Researcher: The target is a bacterial FeS cluster biogenesis domain-containing protein, and the binder is an antibody Fv directed at a site made of helix, strands and loops.

Target: MDTTTTTPASATSPAPQSTPPVAVRLTEAAVRQVKEVIKAQGFEGYFFSIRVVPAGCSGLGYDLNLVKETKAGDTVWEQDGVKLATDGMSSQYLGGTEIDYVSAITGAGFKFNNPNAKSSCGCGTSFTT

Starting antibody: VH: QVQLQESGPGLVKPSETLSLTCTVSGFSVRYADLHWVRQAPGKGLEWLGVIAENGITHYNTPFTSRLTISVDTSKNQFSLKLSSVTAADTAVYYCARDLLGSSYHWGQGTLVTVSS VL: EIVLTQSPDFQSVTPKEKVTITCRASQSVDYLLHWYQQKPDQSPKLLIKHASVLMSGIPSRFSGSGSGTDFTLTINSLEAEDAATYYCQQDHSLPLTFGQGTKLEIK

Computed backbone of the complex, before any changes:
């Protein structure tokens, strides 16, 4: 008479969410840069905030911040140990955006590859949809 | 809370080197762009230069031969040396830091007078 | 080098009136233009970054607009405490440059 040994993997711990709700991702270089800034500044637990803002003739631009707290209605997610946030208006323009980092002096070190961008004005950091 | 404070001699003789230190608290000088700006009495703001987070320096064209900006991460400080000064270098000197290209914080400024 | 030209250089203004200060860049700075307020014997204070983003703690009577080469700072209802010199600044390209300043006085 066979004895059935049940070894249920009842450890149903949810896998970390691998797909961001806004479909924005950072390159490895961008993740590394944000982590280093957070570590150097003592901003553990802060969010890397990405917002789309008015930019006059081209319509829209990007605003990056490190924030301690998010606001009601913000979308929050995480990538590779970086907490991320955006607001509801911005999320509709950011889908599929890749954020890279290339070292630069003027704060243009973060680069945006945004498939929603239809055109740009001036140096190419702003966009229309 | 981020604070920057300029320090150094308030009086420098012509032809000598102006030397200032910016002491930083509330953030690290690492992974930030660190600027010097000056303002002659009654005049506008003039950008002198920057030391970037990767240690590369850029100086405004009139100062390329006289200006040195450096950082001391162990002391959480960065500095300015301006050689061969004249009375035209009399100004309030500000240090400033930029984080993420959009988060400028300024020191209180220190007056440096170039006079015999 | 990108030259920023402000207008006017000086303006005397009655309290509660609307004030408009312009900044024109010699070539496009996209939206990478910032506005500062400087009161006598103080360091510059960042009011608006990226043409239109009001900094935390700045009164809502201040606003900014524009992109490319033409930018505007607006004070919708001037207060006595707004008497100061205002500067635009670009960080699109090195060297960083400032406008020549606009001094506001209260009548």
């Amino acid at each position: 008479m066979d004895t059935t040994t049940t070894t249920p993997a009842s450890a149903t711990s949810p896998a970390p969410q691998s797909t961001p709700p806004v479909a924005v991702r950072l390159t490895e270089a961008a993740v590394r840069q944000v982590k280093e800034v957070i570590k150097a500044q003592g901003f553990e637990g802060y969010f890397f905030s990405i917002r789309v803002v008015p930019a006059g003739c081209s319509g829209l631009g990007y605003d990056l911040n490190l924030v301690k707290e998010t606001k009601a209605g913000d979308t929050v997610w995480e990538q590779d140990g970086v907490k991320l946030a955006t607001d509801g208006m911005s999320s509709q323009y950011l889908g599929g955006t890749e954020i890279d980092y290339v070292s630069a002096i003027t704060g243009a070190g973060f680069k945006f590859n945004n498939p929603n961008a239809k055109s740009s004005c001036g140096c190419g950091t702003s966009f229309t949809t | 809370q981020v604070q920057l404070q300029e320090s150094g001699p308030g009086l420098v003789k012509p032809s000598e080197t102006l030397s200032l230190t910016c002491t930083v608290s509330g953030f690290s000088v690492r992974y930030a762009d660190l600027h010097w700006v000056r303002q002659a009495p009654g005049k506008g703001l003039e950008w002198l230069g920057v030391i970037a987070e990767n240690g590369i320096t850029h100086y405004n064209t009139p100062f390329t031969s006289r200006l040195t900006i450096s950082v001391d991460t162990s002391k959480n400080q960065f500095s300015l040396k301006l050689s061969s000064v004249t009375a035209a270098d009399t100004a309030v000197y500000y240090c400033a830091r930029d984080l993420l290209g959009s988060s400028y914080h300024w020191g209180q400024g220190t007056l440096v007078t170039v006079s015999s | 080098e990108i030259v920023l030209t402000q207008s006017p250089d000086f303006q005397s203004v009655t309290p509660k009136e609307k004030v408009t200060i312009t900044c024109r860049a010699s070539q496009s700075v996209d939206y990478l233009l910032h506005w500062y307020q400087q009161k006598p014997d103080q360091s510059p204070k960042l009011l608006i970054k990226h043409a239109s983003v009001l900094m935390s703690g700045i009164p809502s009577r201040f606003s900014g607009s524009g992109s490319g080469t033409d930018f505007t700072l607006t004070i919708n209802s001037l207060e006595a405490e707004d008497a100061a010199t205002y500067y635009c600044q670009q960080d699109h390209s090195l060297p960083l440059t400032f406008g020549q300043g606009t001094k506001l006085e209260i009548k």

Modeller: All structures and binding effects here come from computation, not measurement. Numbering runs sequentially along each chain, without an antibody scheme. Each step is compared with the parent sequence, the best design so far.

Researcher: Heavy-chain S28, in CDR-H1, rests against target A40, and its backbone hydrogen-bonds to target Q41. What does S28A do?

Modeller: It is predicted to weaken binding, and no reliable pose emerges. Alanine has the same backbone, so the missing hydroxyl may matter indirectly, perhaps by steadying the loop.

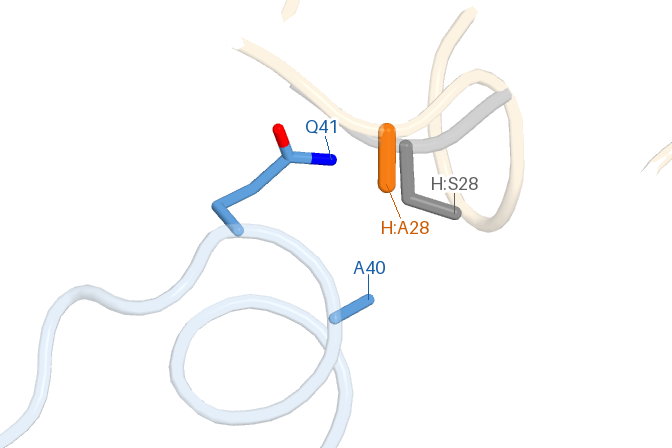
Heavy-chain S28A beside target A40 and Q41, with the old side chain gray, the new one orange and target residues blue. Only one of the repeated predictions is pictured each time, with dashes for its possible hydrogen bonds; the text counts only contacts that most of the models share.

Researcher: What about heavy-chain R30S with A32V? The R30 backbone bonds to target Q41, while A32 has no steady contact.

Modeller: Predicted affinity is higher, and both changes enter the parent sequence. S30 keeps the backbone bond, V32 grazes target Q41, and light-chain Y31 leaves target T125. The loop may fit better, but neither change can be credited alone.

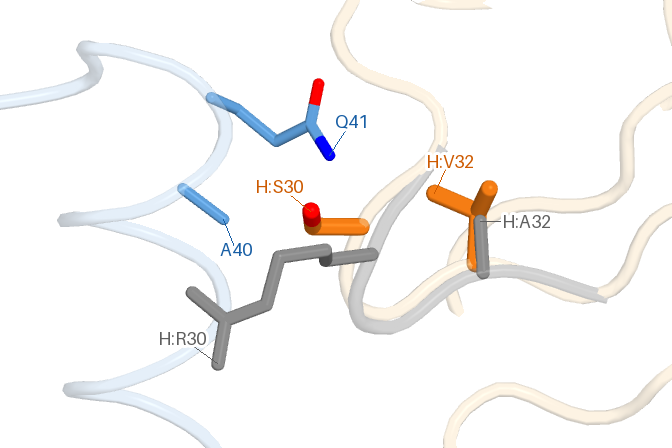
Heavy-chain R30S and A32V near target A40 and Q41.

Researcher: Heavy-chain L100, in CDR-H3, nestles against target F48, N65, L66 and F110. How does L100F fare?

Modeller: It is predicted to destabilize the complex. Phenylalanine keeps those partners and adds target V37 and L64, but the pose shifts. This largely hydrophobic patch may admit the ring only at a cost to the overall fit.

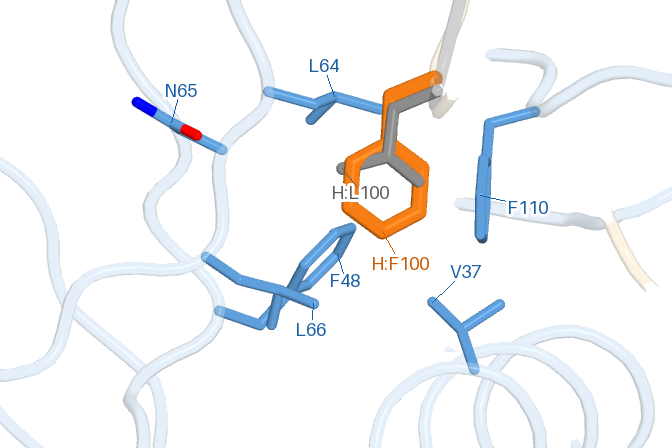
Heavy-chain L100F among target V37, F48, L64, L66 and F110.

Researcher: Light-chain Y31, in CDR-L1, lies against target A55 and G61 and hydrogen-bonds to the target Y62 backbone. What follows from Y31R?

Modeller: Predicted affinity is lower. In an altered pose, arginine touches target A55 and S126, and light-chain L32 meets target C123. The G61 contact and Y62 bond disappear, suggesting that a flat ring with a hydroxyl suits this surface better.

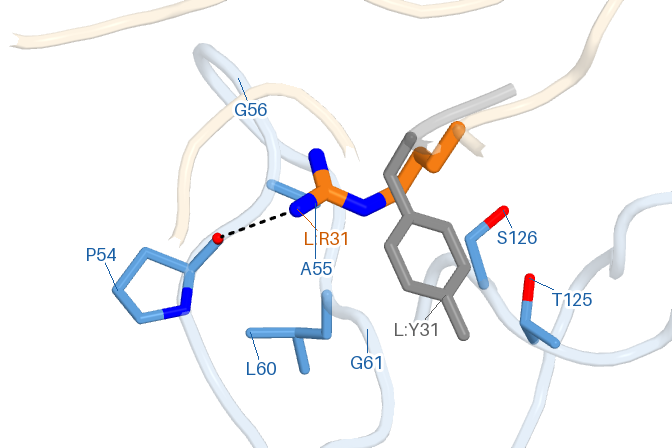
Light-chain Y31R with target A55, G61 and S126.

Researcher: And heavy-chain L100I, replacing the leucine on the patch around target F48?

Modeller: This step is predicted to weaken binding. Isoleucine contacts target F48, L64 and L66, but not N65 or F110. The antibody moves, gaining contacts with target I105, Q41 and S126 while losing the bond from heavy-chain Y31 to target E36. Branching next to the backbone may fit poorly here.

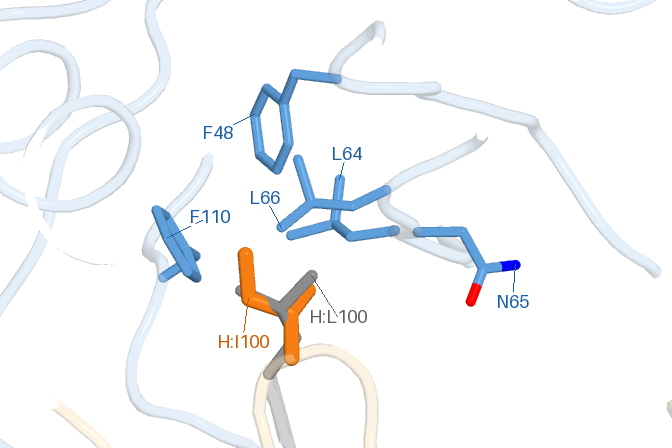
Heavy-chain L100I with target F48, L64, N65, L66 and F110.

Researcher: Suppose heavy-chain L100D, on that same patch, comes with light-chain D30G, whose aspartate touches target T125?

Modeller: Predicted affinity is far lower, with no dependable pose. Burying a charge among hydrophobic residues is a plausible cause, although glycine could also loosen CDR-L1, and the effects cannot be separated.

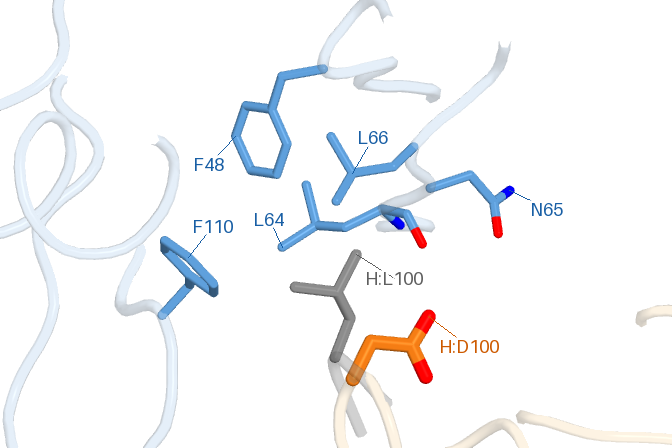
Heavy-chain L100D, laid onto the parent pose, near target F48, L66 and F110.

Researcher: Heavy-chain E53, in CDR-H2, leans on target Y101 and hydrogen-bonds to it. What happens with E53Y?

Modeller: The change is predicted to destabilize the complex. Tyrosine only brushes target Q33, Y101 and S103, the pose moves, and heavy-chain Y31 loses its bond to target E36. The ring probably cannot reproduce glutamate's hydrogen-bond geometry.

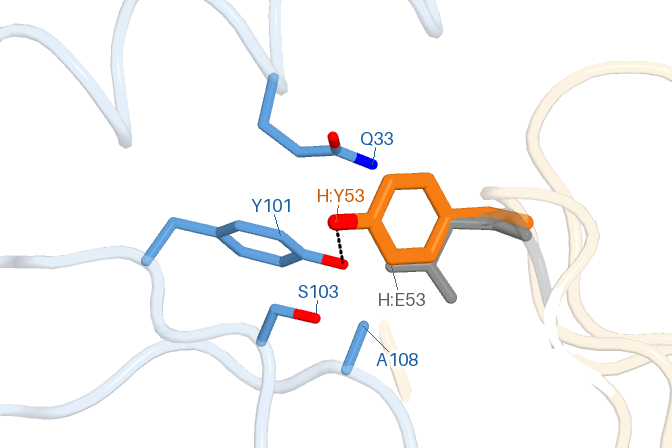
Heavy-chain E53Y beside target Q33, Y101 and S103.

Researcher: Take light-chain D30H with Y31N. The aspartate touches target T125, and the tyrosine engages target A55, G61 and Y62.

Modeller: Together they are predicted to weaken binding. With the antibody repositioned, histidine skims target G122 and C123, and asparagine hydrogen-bonds to target T125. Losing the tyrosine contacts may be responsible, as with Y31R, though histidine could contribute.

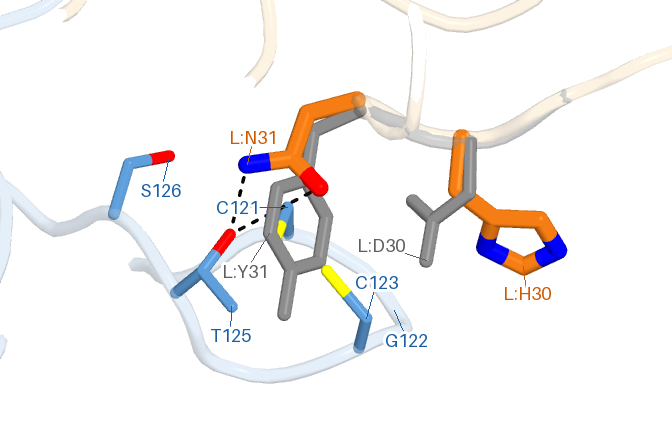
Light-chain D30H and Y31N near target G122, C123 and T125, with the old binder laid onto the new pose.

Researcher: Light-chain K49 is a framework residue forming a salt bridge with target D63. What does K49P do?

Modeller: It is predicted to destabilize the complex greatly, leaving the pose uncertain. Proline removes the positive charge and a backbone hydrogen-bond donor, so it probably costs the salt bridge and may distort the framework too.

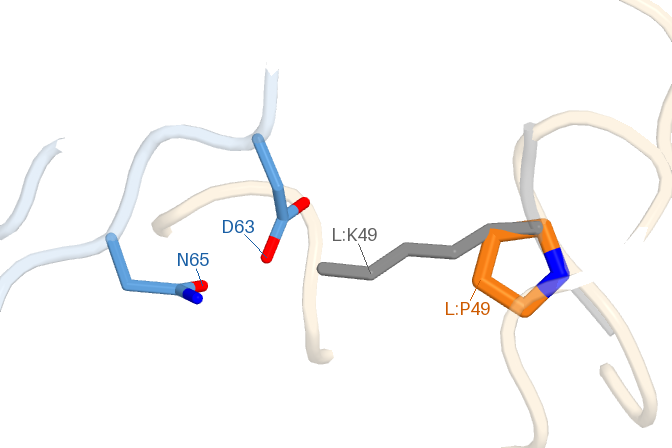
Light-chain K49P, laid onto the parent pose, beside target D63 and N65.

Researcher: How does heavy-chain L100M compare with the leucine against target F48, N65, L66 and F110?

Modeller: Predicted affinity is about the same, so leucine stays. Methionine covers target F48, L66 and F110, while light-chain K49 gains a hydrogen bond to target N65. A flexible hydrophobic chain seems to adapt where phenylalanine and isoleucine fit less well.

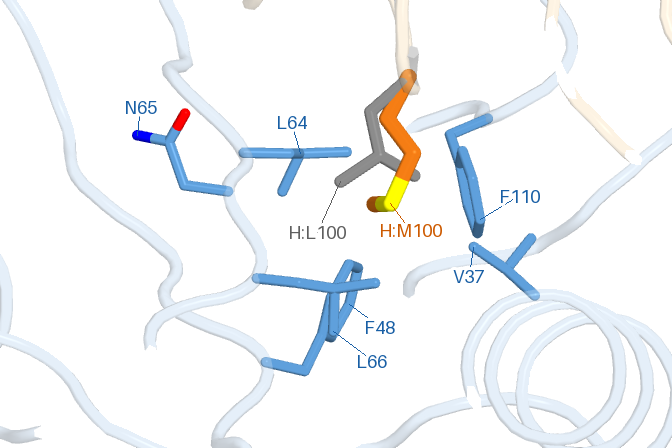
Heavy-chain L100M among target F48, L66 and F110.

Researcher: Heavy-chain H58, in CDR-H2, contacts target I105 and T106 and bonds to the I105 backbone. What about H58Y?

Modeller: Predicted binding is essentially unchanged, and the parent sequence keeps histidine. Tyrosine retains only the packing against target I105. Its larger ring may make up for the lost interactions.

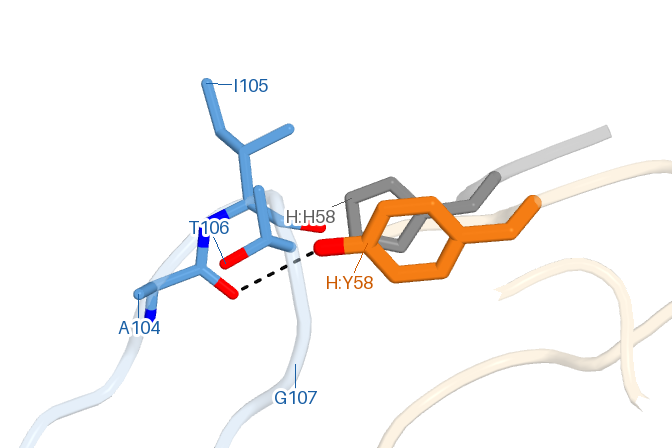
Heavy-chain H58Y beside target I105 and T106.

Researcher: Light-chain S28, in CDR-L1, has no consistent target partner. What is the effect of S28V?

Modeller: Predicted affinity stays about level, and the change is not carried forward. Valine finds no steady partner either, which probably explains the tolerance.

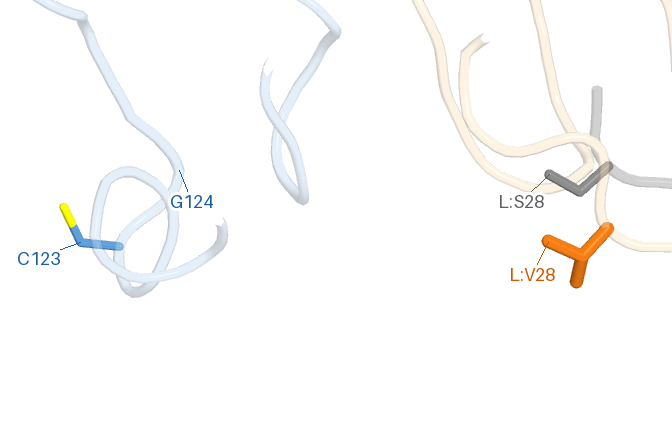
Light-chain S28V with target C123 and G124.

Researcher: Heavy-chain F27, in CDR-H1, makes only glancing contact with target Q41. And F27L?

Modeller: It is predicted to weaken binding sharply, and the antibody cannot be placed with confidence. So faint a contact does not explain this. The ring may support the loop's shape from within.

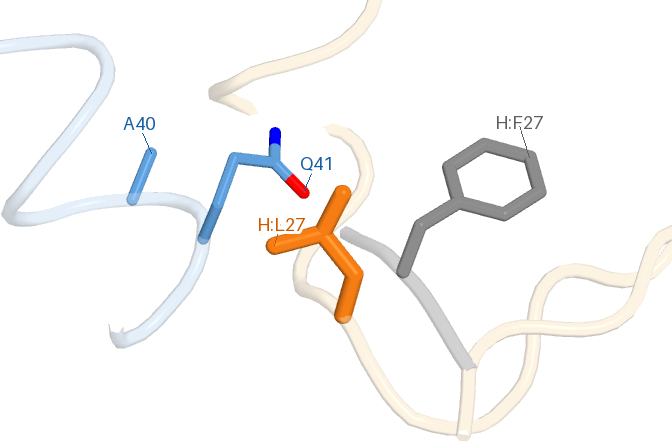
Heavy-chain F27L, laid onto the parent pose, near target A40 and Q41.

Researcher: What if light-chain D30, resting on target T125, is changed alone, as D30Q?

Modeller: That is predicted to strengthen binding, and it joins the parent sequence. The pose adjusts, with glutamine against target C121. Heavy-chain N54 gains a hydrogen bond to the target A104 backbone, and light-chain K49 gains one to target N65. A longer, neutral side chain may let the whole interface settle better.

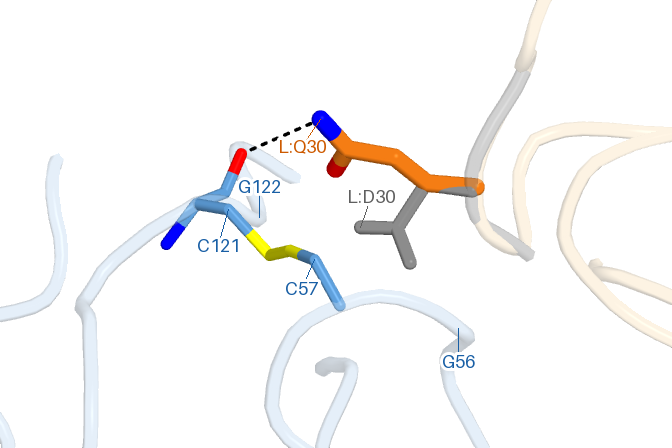
Light-chain D30Q near target G56, C57, C121 and G122, with the old binder laid onto the new pose.

Researcher: Heavy-chain S103, in CDR-H3, makes no lasting target contact. How does S103N fare?

Modeller: It is predicted to stabilize the complex and is kept. Asparagine also lacks a steady contact. Elsewhere, light-chain L94 reaches target T129 and heavy-chain Y31 leaves target V37. The contacts give no clear explanation, though an effect on loop shape is possible.

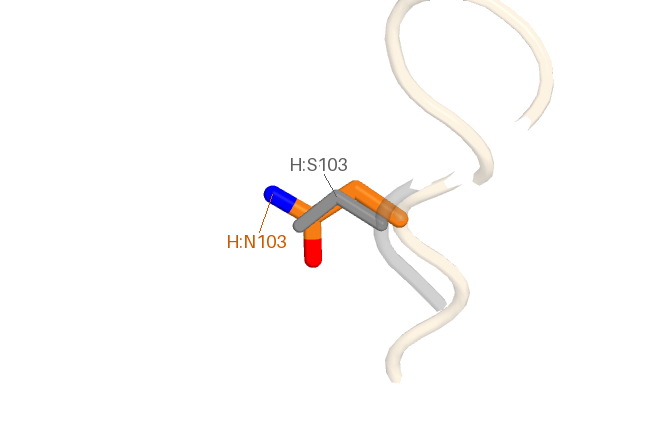
Heavy-chain S103N, with no target residue close enough to draw.

Researcher: Consider heavy-chain S28T with A52D. The S28 backbone bonds to target Q41, and A52, in CDR-H2, has no regular partner.

Modeller: Predicted affinity is lower, so neither is kept. Threonine retains that bond and adds others to target Q41 and the A40 backbone, while aspartate makes no steady contact. However, heavy-chain N54 loses target A104 and A108, and heavy-chain I56 loses target I105. Aspartate may disturb CDR-H2, but this step does not isolate it.

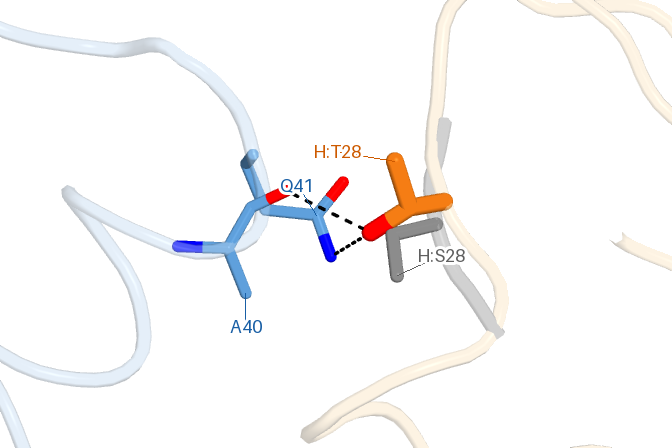
Heavy-chain S28T beside target A40 and Q41.

Researcher: Which design ranks highest overall?

Modeller: The one carrying heavy-chain R30S, A32V and S103N with light-chain D30Q. Its predicted affinity is far higher than the starting antibody's, and its interface is modelled with confidence.

Final antibody: VH: QVQLQESGPGLVKPSETLSLTCTVSGFSVSYVDLHWVRQAPGKGLEWLGVIAENGITHYNTPFTSRLTISVDTSKNQFSLKLSSVTAADTAVYYCARDLLGSNYHWGQGTLVTVSS VL: EIVLTQSPDFQSVTPKEKVTITCRASQSVQYLLHWYQQKPDQSPKLLIKHASVLMSGIPSRFSGSGSGTDFTLTINSLEAEDAATYYCQQDHSLPLTFGQGTKLEIK

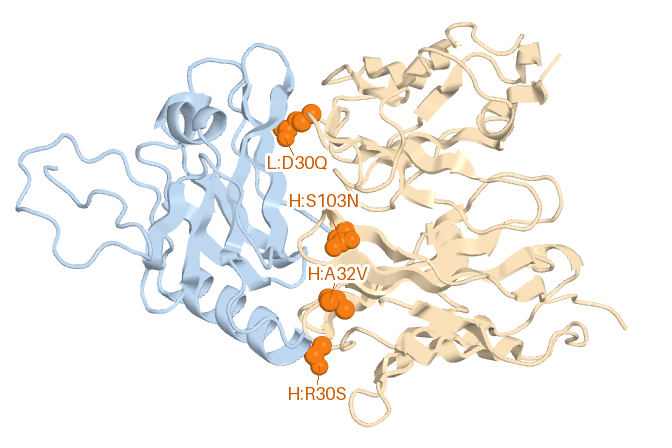
The whole final complex, with the target pale blue, the binder pale orange and side chains that differ from the start as orange spheres.

Researcher: What does this target want from a binder?

Modeller: The predictions favor leucine or methionine at heavy-chain position 100, against the patch around target F48 and L66. They favor tyrosine at light-chain 31 for target A55, G61 and Y62, a positive light-chain K49 opposite target D63, and a hydrogen-bonding heavy-chain E53 at target Y101.

Near the target helix bearing Q41, they favor keeping heavy-chain F27 and S28, with S30 and V32 as a pair. Neutral amides suit light-chain 30 and heavy-chain 103, perhaps indirectly, since neither has a steady contact in the final model. Heavy-chain 58 tolerates tyrosine, and light-chain 28 tolerates valine.

They argue against phenylalanine, isoleucine and probably a charge at heavy-chain 100, proline at light-chain 49, and removing the ring at heavy-chain 27 or light-chain 31. Extra local contacts are favored only when the rest of the interface still fits.